The target is an aldolase from Haematobacter, possibly just one domain of it.

Target sequence: MTMFADRERAFEAKFAHDAELKFRVEARRNKLIGLWAAEILGKTGPDAMAFAAEIVRADLLHGGDEDLVAHLVEQLSGGVAEGEIRIKLTEYAVQAGREVFDDLQ

The starting design is a 79-residue minibinder with two helices: SLIEEREEYVEKFKKDLEEDLKEMREEIEELKKETGDEELIKEAEEEYRNFKEKFEKRLKRKQKALKQFKKLAKELENQ

Backbone model:
């Protein structure tokens, strides 16, 4: 039964543009939290950038904030509580949104 | 601003969803007048329910994310 298939496709298409902006903000957010985690792990310079880049890539492959949180809990084992990681994720989401906005100016 | 653009996007999403649900309900009622095929009607009702559940859940997630974003944006600006 496909009575509403065209309607669903049209609705998805109408709101698809938000996916690009969301991607930009999430990628930036993940870079920020990756650099924060790298600092805790004692990484500097290119090593910190490589760690953050892998956090961004891993999120693209796994596709979820819960997978990201679980990965960071594992990487930071014993050094940072899950609750603190979740707070940082939200804070960096806000900062990422602002930074993406500044880039559009 | 990104916040204003996001607010407008979420509000438009909400309004268009409500309008689509209303129109879909009207179309099902017209289908019932035109046919006695109970299985076809059941399938249309299931499509309506699946569409409604999918996009209302998506709307709720967008609304929650926007609320959290606005709260933390305010805190970041005060630094």
């Amino acid at each position: 039964m496909t009575m509403f298939a065209d309607r669903e496709r049209a609705f998805e298409a109408k709101f698809a543009h938000d996916a690009e902006l969301k991607f930009r903000v999430e990628a930036r957010r993940n870079k920020l939290i990756g650099l924060w985690a790298a600092e805790i792990l004692g990484k500097t310079g290119p090593d910190a950038m490589a760690f953050a880049a892998e956090i961004v890539r891993a999120d693209l492959l796994h596709g979820g904030d819960e997978d990201l949180v679980a990965h960071l809990v594992e990487q930071l084992s014993g050094g940072v509580a899950e609750g603190e990681i979740r707070i940082k994720l939200t804070e960096y989401a806000v900062q990422a949104g602002r930074e993406v906005f500044d880039d559009l100016q | 601003s990104l916040i204003e653009e996001r607010e407008e996007y979420v509000e438009k999403f909400k309004k268009d969803l409500e309008e689509d649900l209303k129109e879909m309900r009207e179309e099902i009622e017209e289908l019932k007048k035109e046919t006695g095929d109970e299985e076809l009607i059941k399938e249309a009702e299931e499509e309506y329910r699946n569409f409604k559940e999918k996009f209302e859940k998506r709307l709720k997630r967008k609304q929650k994310a926007l609320k959290q974003f606005k709260k933390l944006a305010k805190e970041l600006e005060n630094q």

All structures and binding effects here are model predictions, and experiments could show something different.

The binder lies along the target's N-terminal stretch. Its Tyr9, Phe13, Leu17, Met24, Phe51 and Phe55 gather around target Phe4, Phe11 and Phe15, while salt bridges reach target Arg7, Glu8, Glu12, Lys14 and Asp18. This design is the first lead. All edits are to the binder, and each mutant is built on, and compared with, the current lead.

## Mutant 1: L17I + A73I

Leu17, in helix 1, rests against target Phe11; Ala73, in helix 2, has no lasting target contact. The result is a predicted loss, with no reliable placement of the binder. Isoleucine branches close to the backbone and may fit the ring less well, though either edit could be responsible.

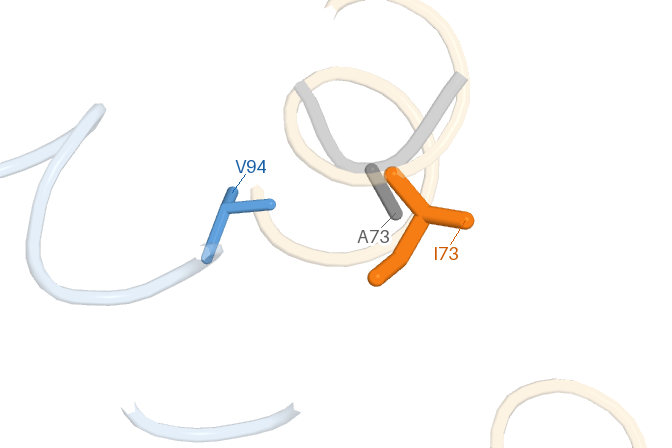
A73I near target Val94, with the old side chain gray, the new one orange and target residues blue. The close-ups each come from a single predicted structure, whose polar contacts are dashed; the discussion ignores those that don't recur across predictions.

## Mutant 2: L17M + E47M

Leu17 touches target Phe11. Glu47, in helix 2, lies against target Met1, Thr2 and Met3 and hydrogen-bonds to the backbone of Thr2, Met3 and Phe4. The modelled interaction gets weaker, and the docking becomes uncertain. Methionine cannot match a carboxylate as a partner for backbone NH groups, which is one plausible cause.

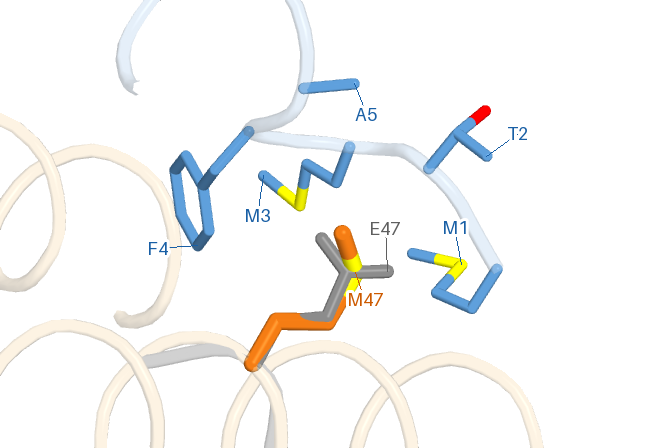
E47M beside target Met1 through Ala5.

## Mutant 3: E47F + E77K

These edits replace Glu47, which holds the target's N-terminal backbone, and Glu77, which has no regular partner on the target. A predicted loss follows, without a dependable binding position. A phenyl ring adds bulk and gives up the hydrogen bonds, so E47F is the likelier culprit.

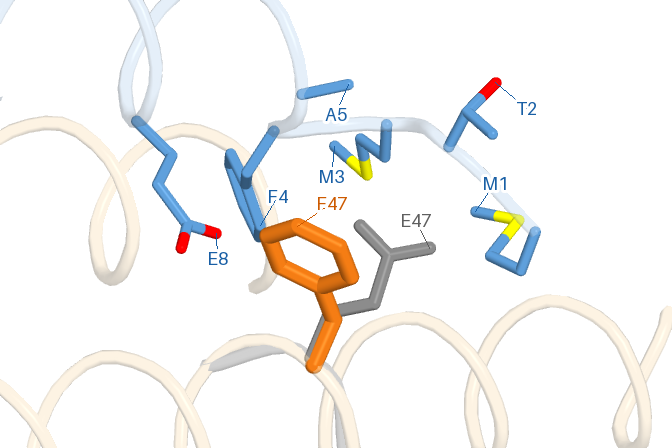
E47F with target Met1 through Ala5 and Glu8.

## Mutant 4: F13M + F69V

Phe13, in helix 1, contacts target Phe11 and Phe15, whereas Phe69, in helix 2, makes no consistent contact. The modelled interaction weakens, leaving the binder's position unresolved. Flexible methionine may be a poor substitute among aromatic rings, and valine might also disturb helix 2.

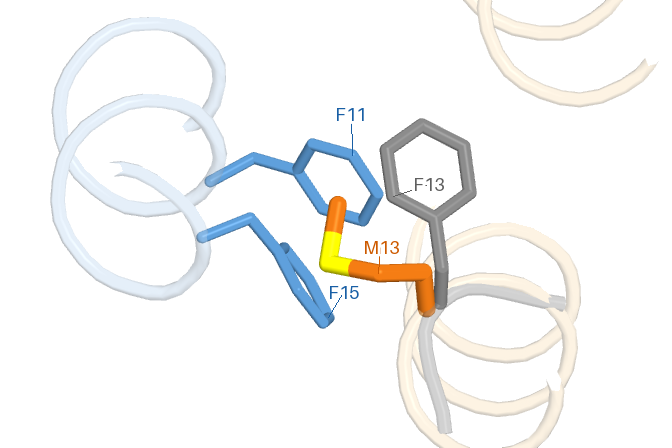
F13M next to target Phe11 and Phe15.

## Mutant 5: E23S + Y48W

Glu23, in helix 1, forms a salt bridge with target Arg7, and Tyr48, in helix 2, only grazes target Phe4. Predicted binding is essentially unchanged, so the lead stays. Ser23 hydrogen-bonds to Arg7, binder Asp20 loses its bridge to that arginine, and Trp48 remains marginal. The charged network around Arg7 seems to have some slack.

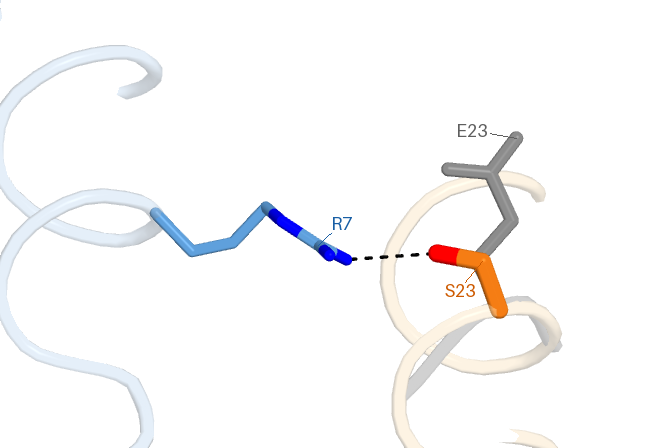
E23S beside target Arg7.

## Mutant 6: Y9K + L72N

Tyr9, in helix 1, lies against target Phe15, His17 and Asp18 and hydrogen-bonds to the Phe15 backbone. Leu72, in helix 2, has no stable contact. This pair brings a predicted loss and no trustworthy docking. Lysine lacks tyrosine's flat packing surface, and asparagine is a poor helix former; either could matter.

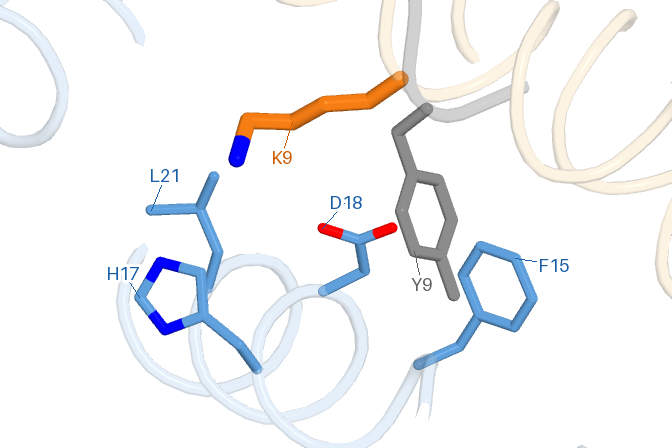
Y9K with target Phe15, His17, Asp18 and Leu21.

## Mutant 7: R6Q + E23M

Both edits remove helix 1 salt bridges, from Arg6 to target Asp18 and from Glu23 to target Arg7. The modelled interaction holds about level, and the lead is retained. Gln6 touches target Ala19 and Glu20 and hydrogen-bonds to the Glu20 backbone, Met23 leans on Arg7, and binder Tyr9 reaches Ala19. These contacts may offset the missing bridges.

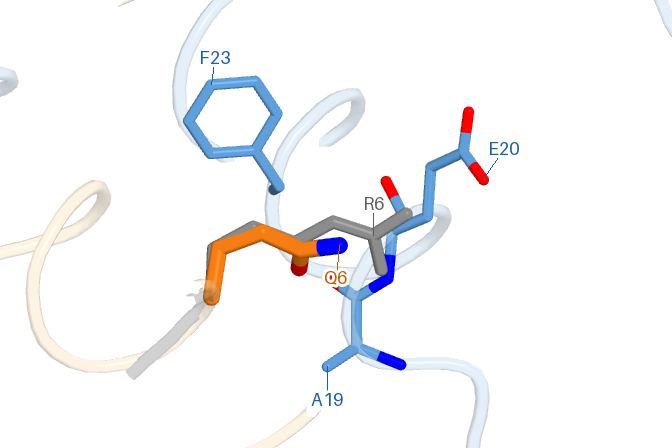
R6Q near target Ala19, Glu20 and Phe23.

## Mutant 8: L40M + E43A

Leu40 and Glu43, in helix 2, both touch target Met1. There is no clear predicted gain or loss, and neither edit is kept. Both positions lose their contact. Far away, binder Ser1 and Ile3 hydrogen-bond to the backbone of target Leu60, and Phe69 meets target Arg24, shifts that the edits do not readily explain. The two Met1 contacts look dispensable.

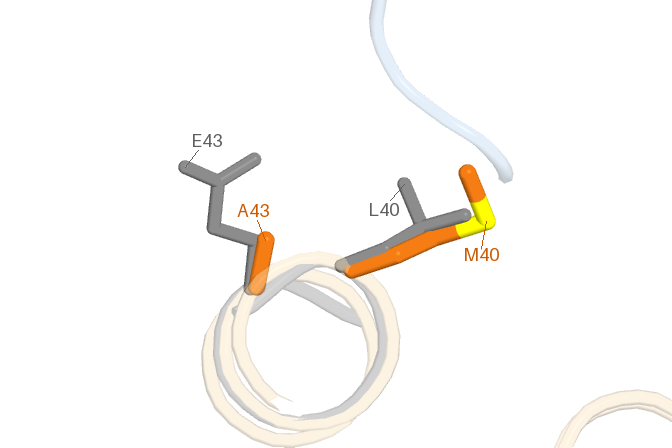
L40M + E43A, with no target residue close enough to be drawn.

## Mutant 9: F13L + A44F

Phe13 sits against target Phe11 and Phe15, while Ala44, in helix 2, just brushes target Met1, Met3 and Phe4. The modelled interaction is weaker, and no convincing arrangement emerges. Leucine keeps the hydrophobic character without the ring, which may not suffice; Phe44 could also crowd the target's N-terminus.

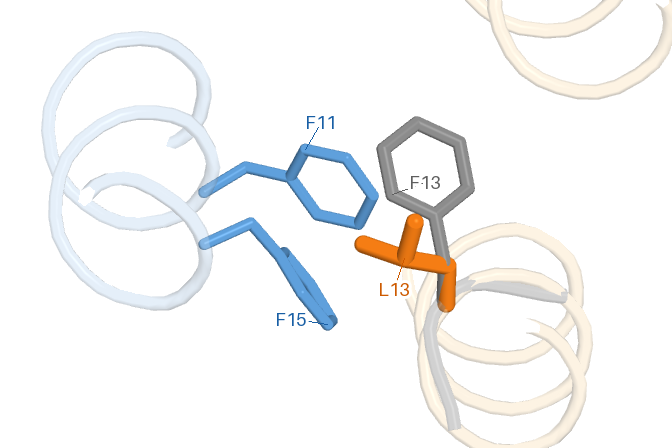
F13L beside target Phe11 and Phe15.

## Mutant 10: E47I + F55Y

Glu47 binds the target's N-terminal backbone, and Phe55, also in helix 2, contacts target Glu8, Phe11 and Glu12. The mutant shows a predicted loss, its placement in doubt. Isoleucine's side chain cannot hydrogen-bond, and the added hydroxyl at position 55 may be awkward to accommodate.

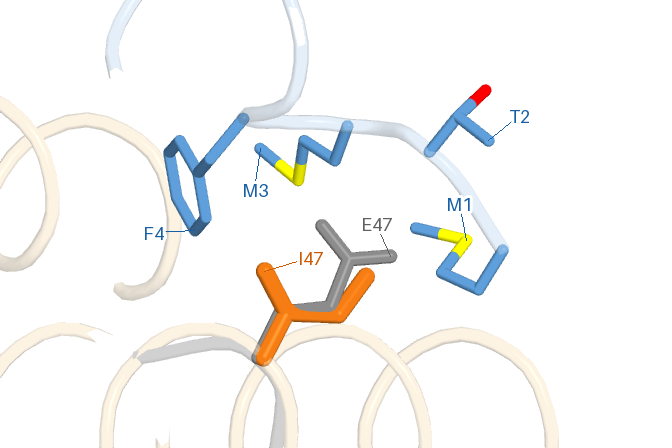
E47I with target Met1 through Phe4.

## Mutant 11: F13A + D16A

Phe13 touches target Phe11 and Phe15. Asp16, a turn along helix 1, also touches Phe15 and pairs with target Lys14. With both trimmed to alanine, the modelled interaction gets weaker and the binder finds no definite position. Losing aromatic packing and a salt bridge together probably strips too much from this patch.

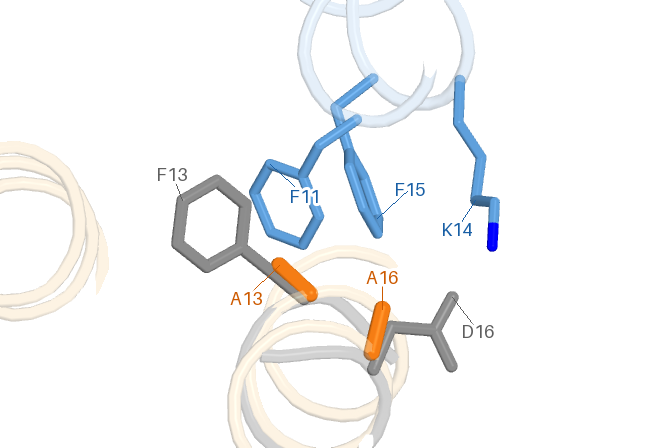
F13A + D16A facing target Phe11, Lys14 and Phe15.

## Mutant 12: D20E + E47V

Asp20, in helix 1, lies against target Arg7 and forms a salt bridge with it; Glu47 holds the backbone of target Thr2 through Phe4. The outcome is a predicted loss, with ambiguous docking. D20E preserves the charge, so suspicion falls mainly on the short, nonpolar Val47.

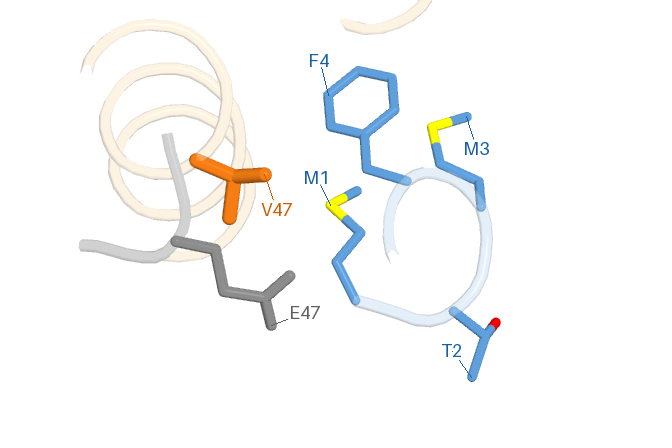
E47V near target Met1 through Phe4.

## Mutant 13: M24E + E47Y

Met24, in helix 1, rests on target Phe4 and Arg7, near where Glu47 meets the target's backbone. Again the modelled interaction weakens and the complex is poorly defined. Glu24 would put a charge against a phenyl ring. Every Glu47 replacement has fared similarly, suggesting that its carboxylate matters, although each came with a second edit.

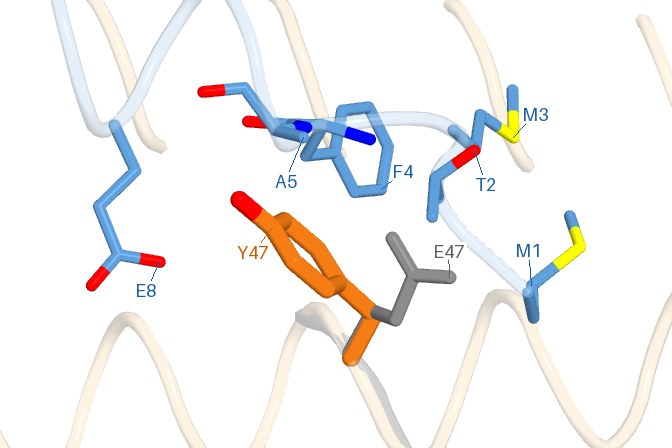
E47Y with target Met1 through Ala5 and Glu8.

## Mutant 14: R6L + A65L

Arg6 pairs with target Asp18, and Ala65, in helix 2, has no persistent target contact. The predicted gain is large, and this mutant becomes the current lead.

Leu6 packs against target Phe23, and Leu65 against target Glu20 and Arg24. The binder's Ser1 hydrogen-bonds to the backbone of target Leu60 and Gly63, and its Leu2 to that of Asp59. Binder Tyr9 loses its hydrogen bond to target Phe15, and Lys62 its bridge to Asp18. The leucines probably extend the buried surface onto a second patch, covering a ring and the carbon stems of charged side chains. Their separate contributions are unknown.

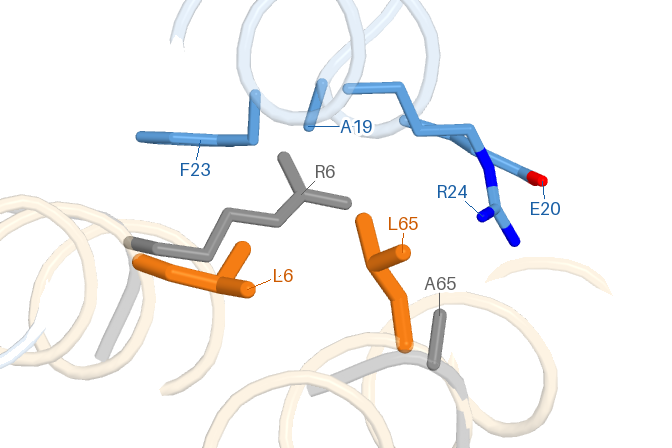
R6L + A65L with target Ala19, Glu20, Phe23 and Arg24.

## Mutant 15: M24I + E27V

In helix 1 of the current lead, Met24 touches target Phe4 and Arg7, while Glu27 touches Phe4 and forms a salt bridge with Arg7. The modelled interaction gets much weaker, with no secure placement. The two β-branched residues have less reach and suit a helix less well, and valine also gives up the charge, any of which could contribute.

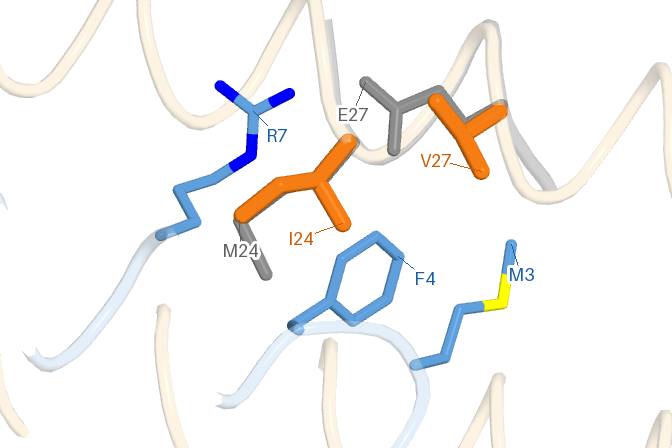
M24I + E27V beside target Met3, Phe4 and Arg7.

## Mutant 16: R58Y + F69M

Arg58, in helix 2, pairs with target Glu12, and Phe69 now contacts target Phe23, Arg24, Ala27 and Leu60. A large predicted loss results. Tyr58 finds no lasting partner, and Met69 keeps only Phe23. Binder Phe51 picks up target Arg7, while Glu47 stops packing against target Phe4. The lost salt bridge and the thinner cover of the second patch are both plausible causes.

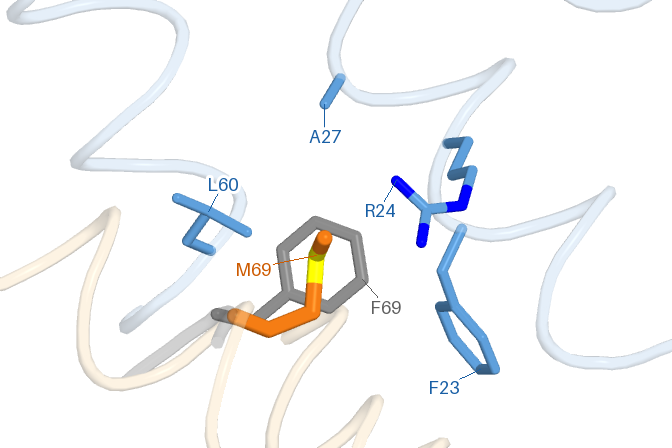
F69M with target Phe23, Arg24, Ala27 and Leu60.

## Mutant 17: K62L + L72I

In helix 2, Lys62 now only skims target Ala19, and Leu72 rests on target Leu60. The modelled interaction gets much stronger, and both edits join the current lead.

Leu62 packs against target Ala19 and Glu20, while Ile72 keeps the Leu60 contact. Binder Tyr9 reaches target Phe23, Phe51 reaches Arg7, and Arg58 hydrogen-bonds to the Phe15 backbone. Binder Glu5, Phe55 and Phe69 let go of target Phe23, Glu12 and Arg24, respectively. Replacing a poorly engaged charge with leucine may seal the space between the two patches, though L72I could share the credit.

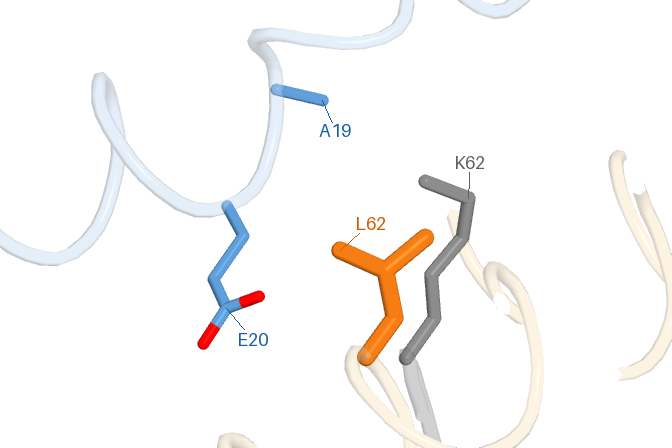
K62L next to target Ala19 and Glu20.

## Mutant 18: L6Y + R58I

Leu6 contacts target Phe23. Arg58 pairs with target Glu12, hydrogen-bonds to the Phe15 backbone and lies against His17. The predicted loss is large, and the binder's placement becomes unreliable. Tyrosine may be too bulky at position 6, and isoleucine, like the earlier Tyr58, lacks arginine's positive charge.

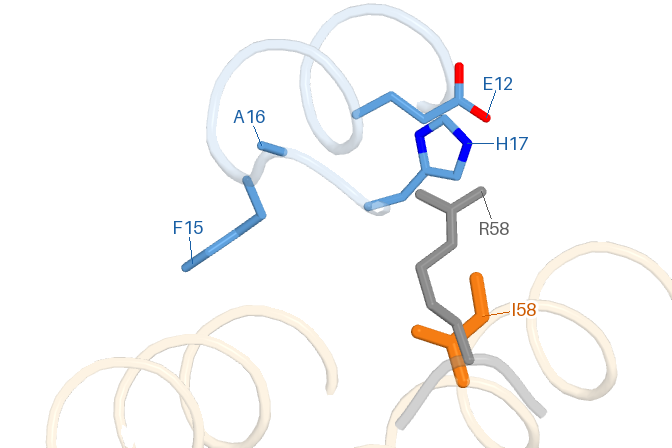
R58I with target Glu12, Phe15, Ala16 and His17.

## What the predictions favor

The best design overall is mutant 17, carrying R6L + K62L + A65L + L72I: SLIEELEEYVEKFKKDLEEDLKEMREEIEELKKETGDEELIKEAEEEYRNFKEKFEKRLKRLQKLLKQFKKIAKELENQ

Its interface is confidently modelled, and its predicted binding is far stronger than the starting design's.

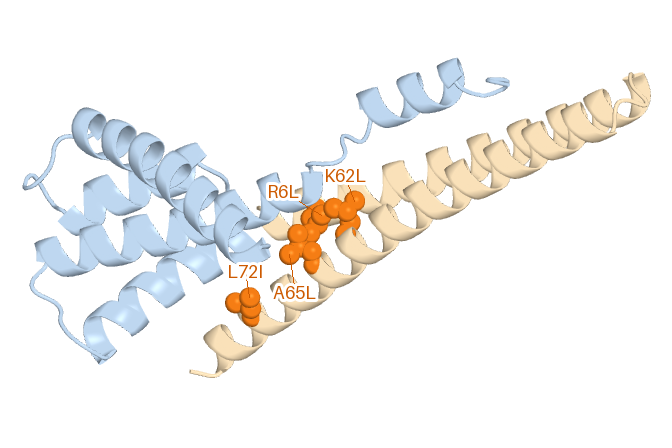
The whole final complex, with the target pale blue, the binder pale orange and side chains that differ from the start as orange spheres.

The predictions favor a binder that spans two hydrophobic patches. On the first, target Phe4, Phe11 and Phe15 are best met by aromatic rings at binder positions 9, 13, 51 and 55, with Leu17 and Met24 alongside. On the second, running from target Ala19 and Phe23 to Leu60, they favor leucines at binder positions 6, 62 and 65, a broad ring at 69 and an aliphatic side chain at 72.

The favored polar anchors are a carboxylate at binder position 47 for the target's N-terminal backbone and an arginine at 58 for target Glu12. Binder Asp16, Asp20 and Glu27 add charge pairs with target Lys14 and Arg7, while positions 23, 40, 43 and 48 appear more tolerant.

The models argue against hydrophobic replacements for Glu47 or Arg58, giving up the rings at 9, 13 or 69, and β-branched residues at 17, 24 or 27. Because every mutant paired two edits, these preferences are inferred, with the most repeated support for keeping Glu47 and Phe13.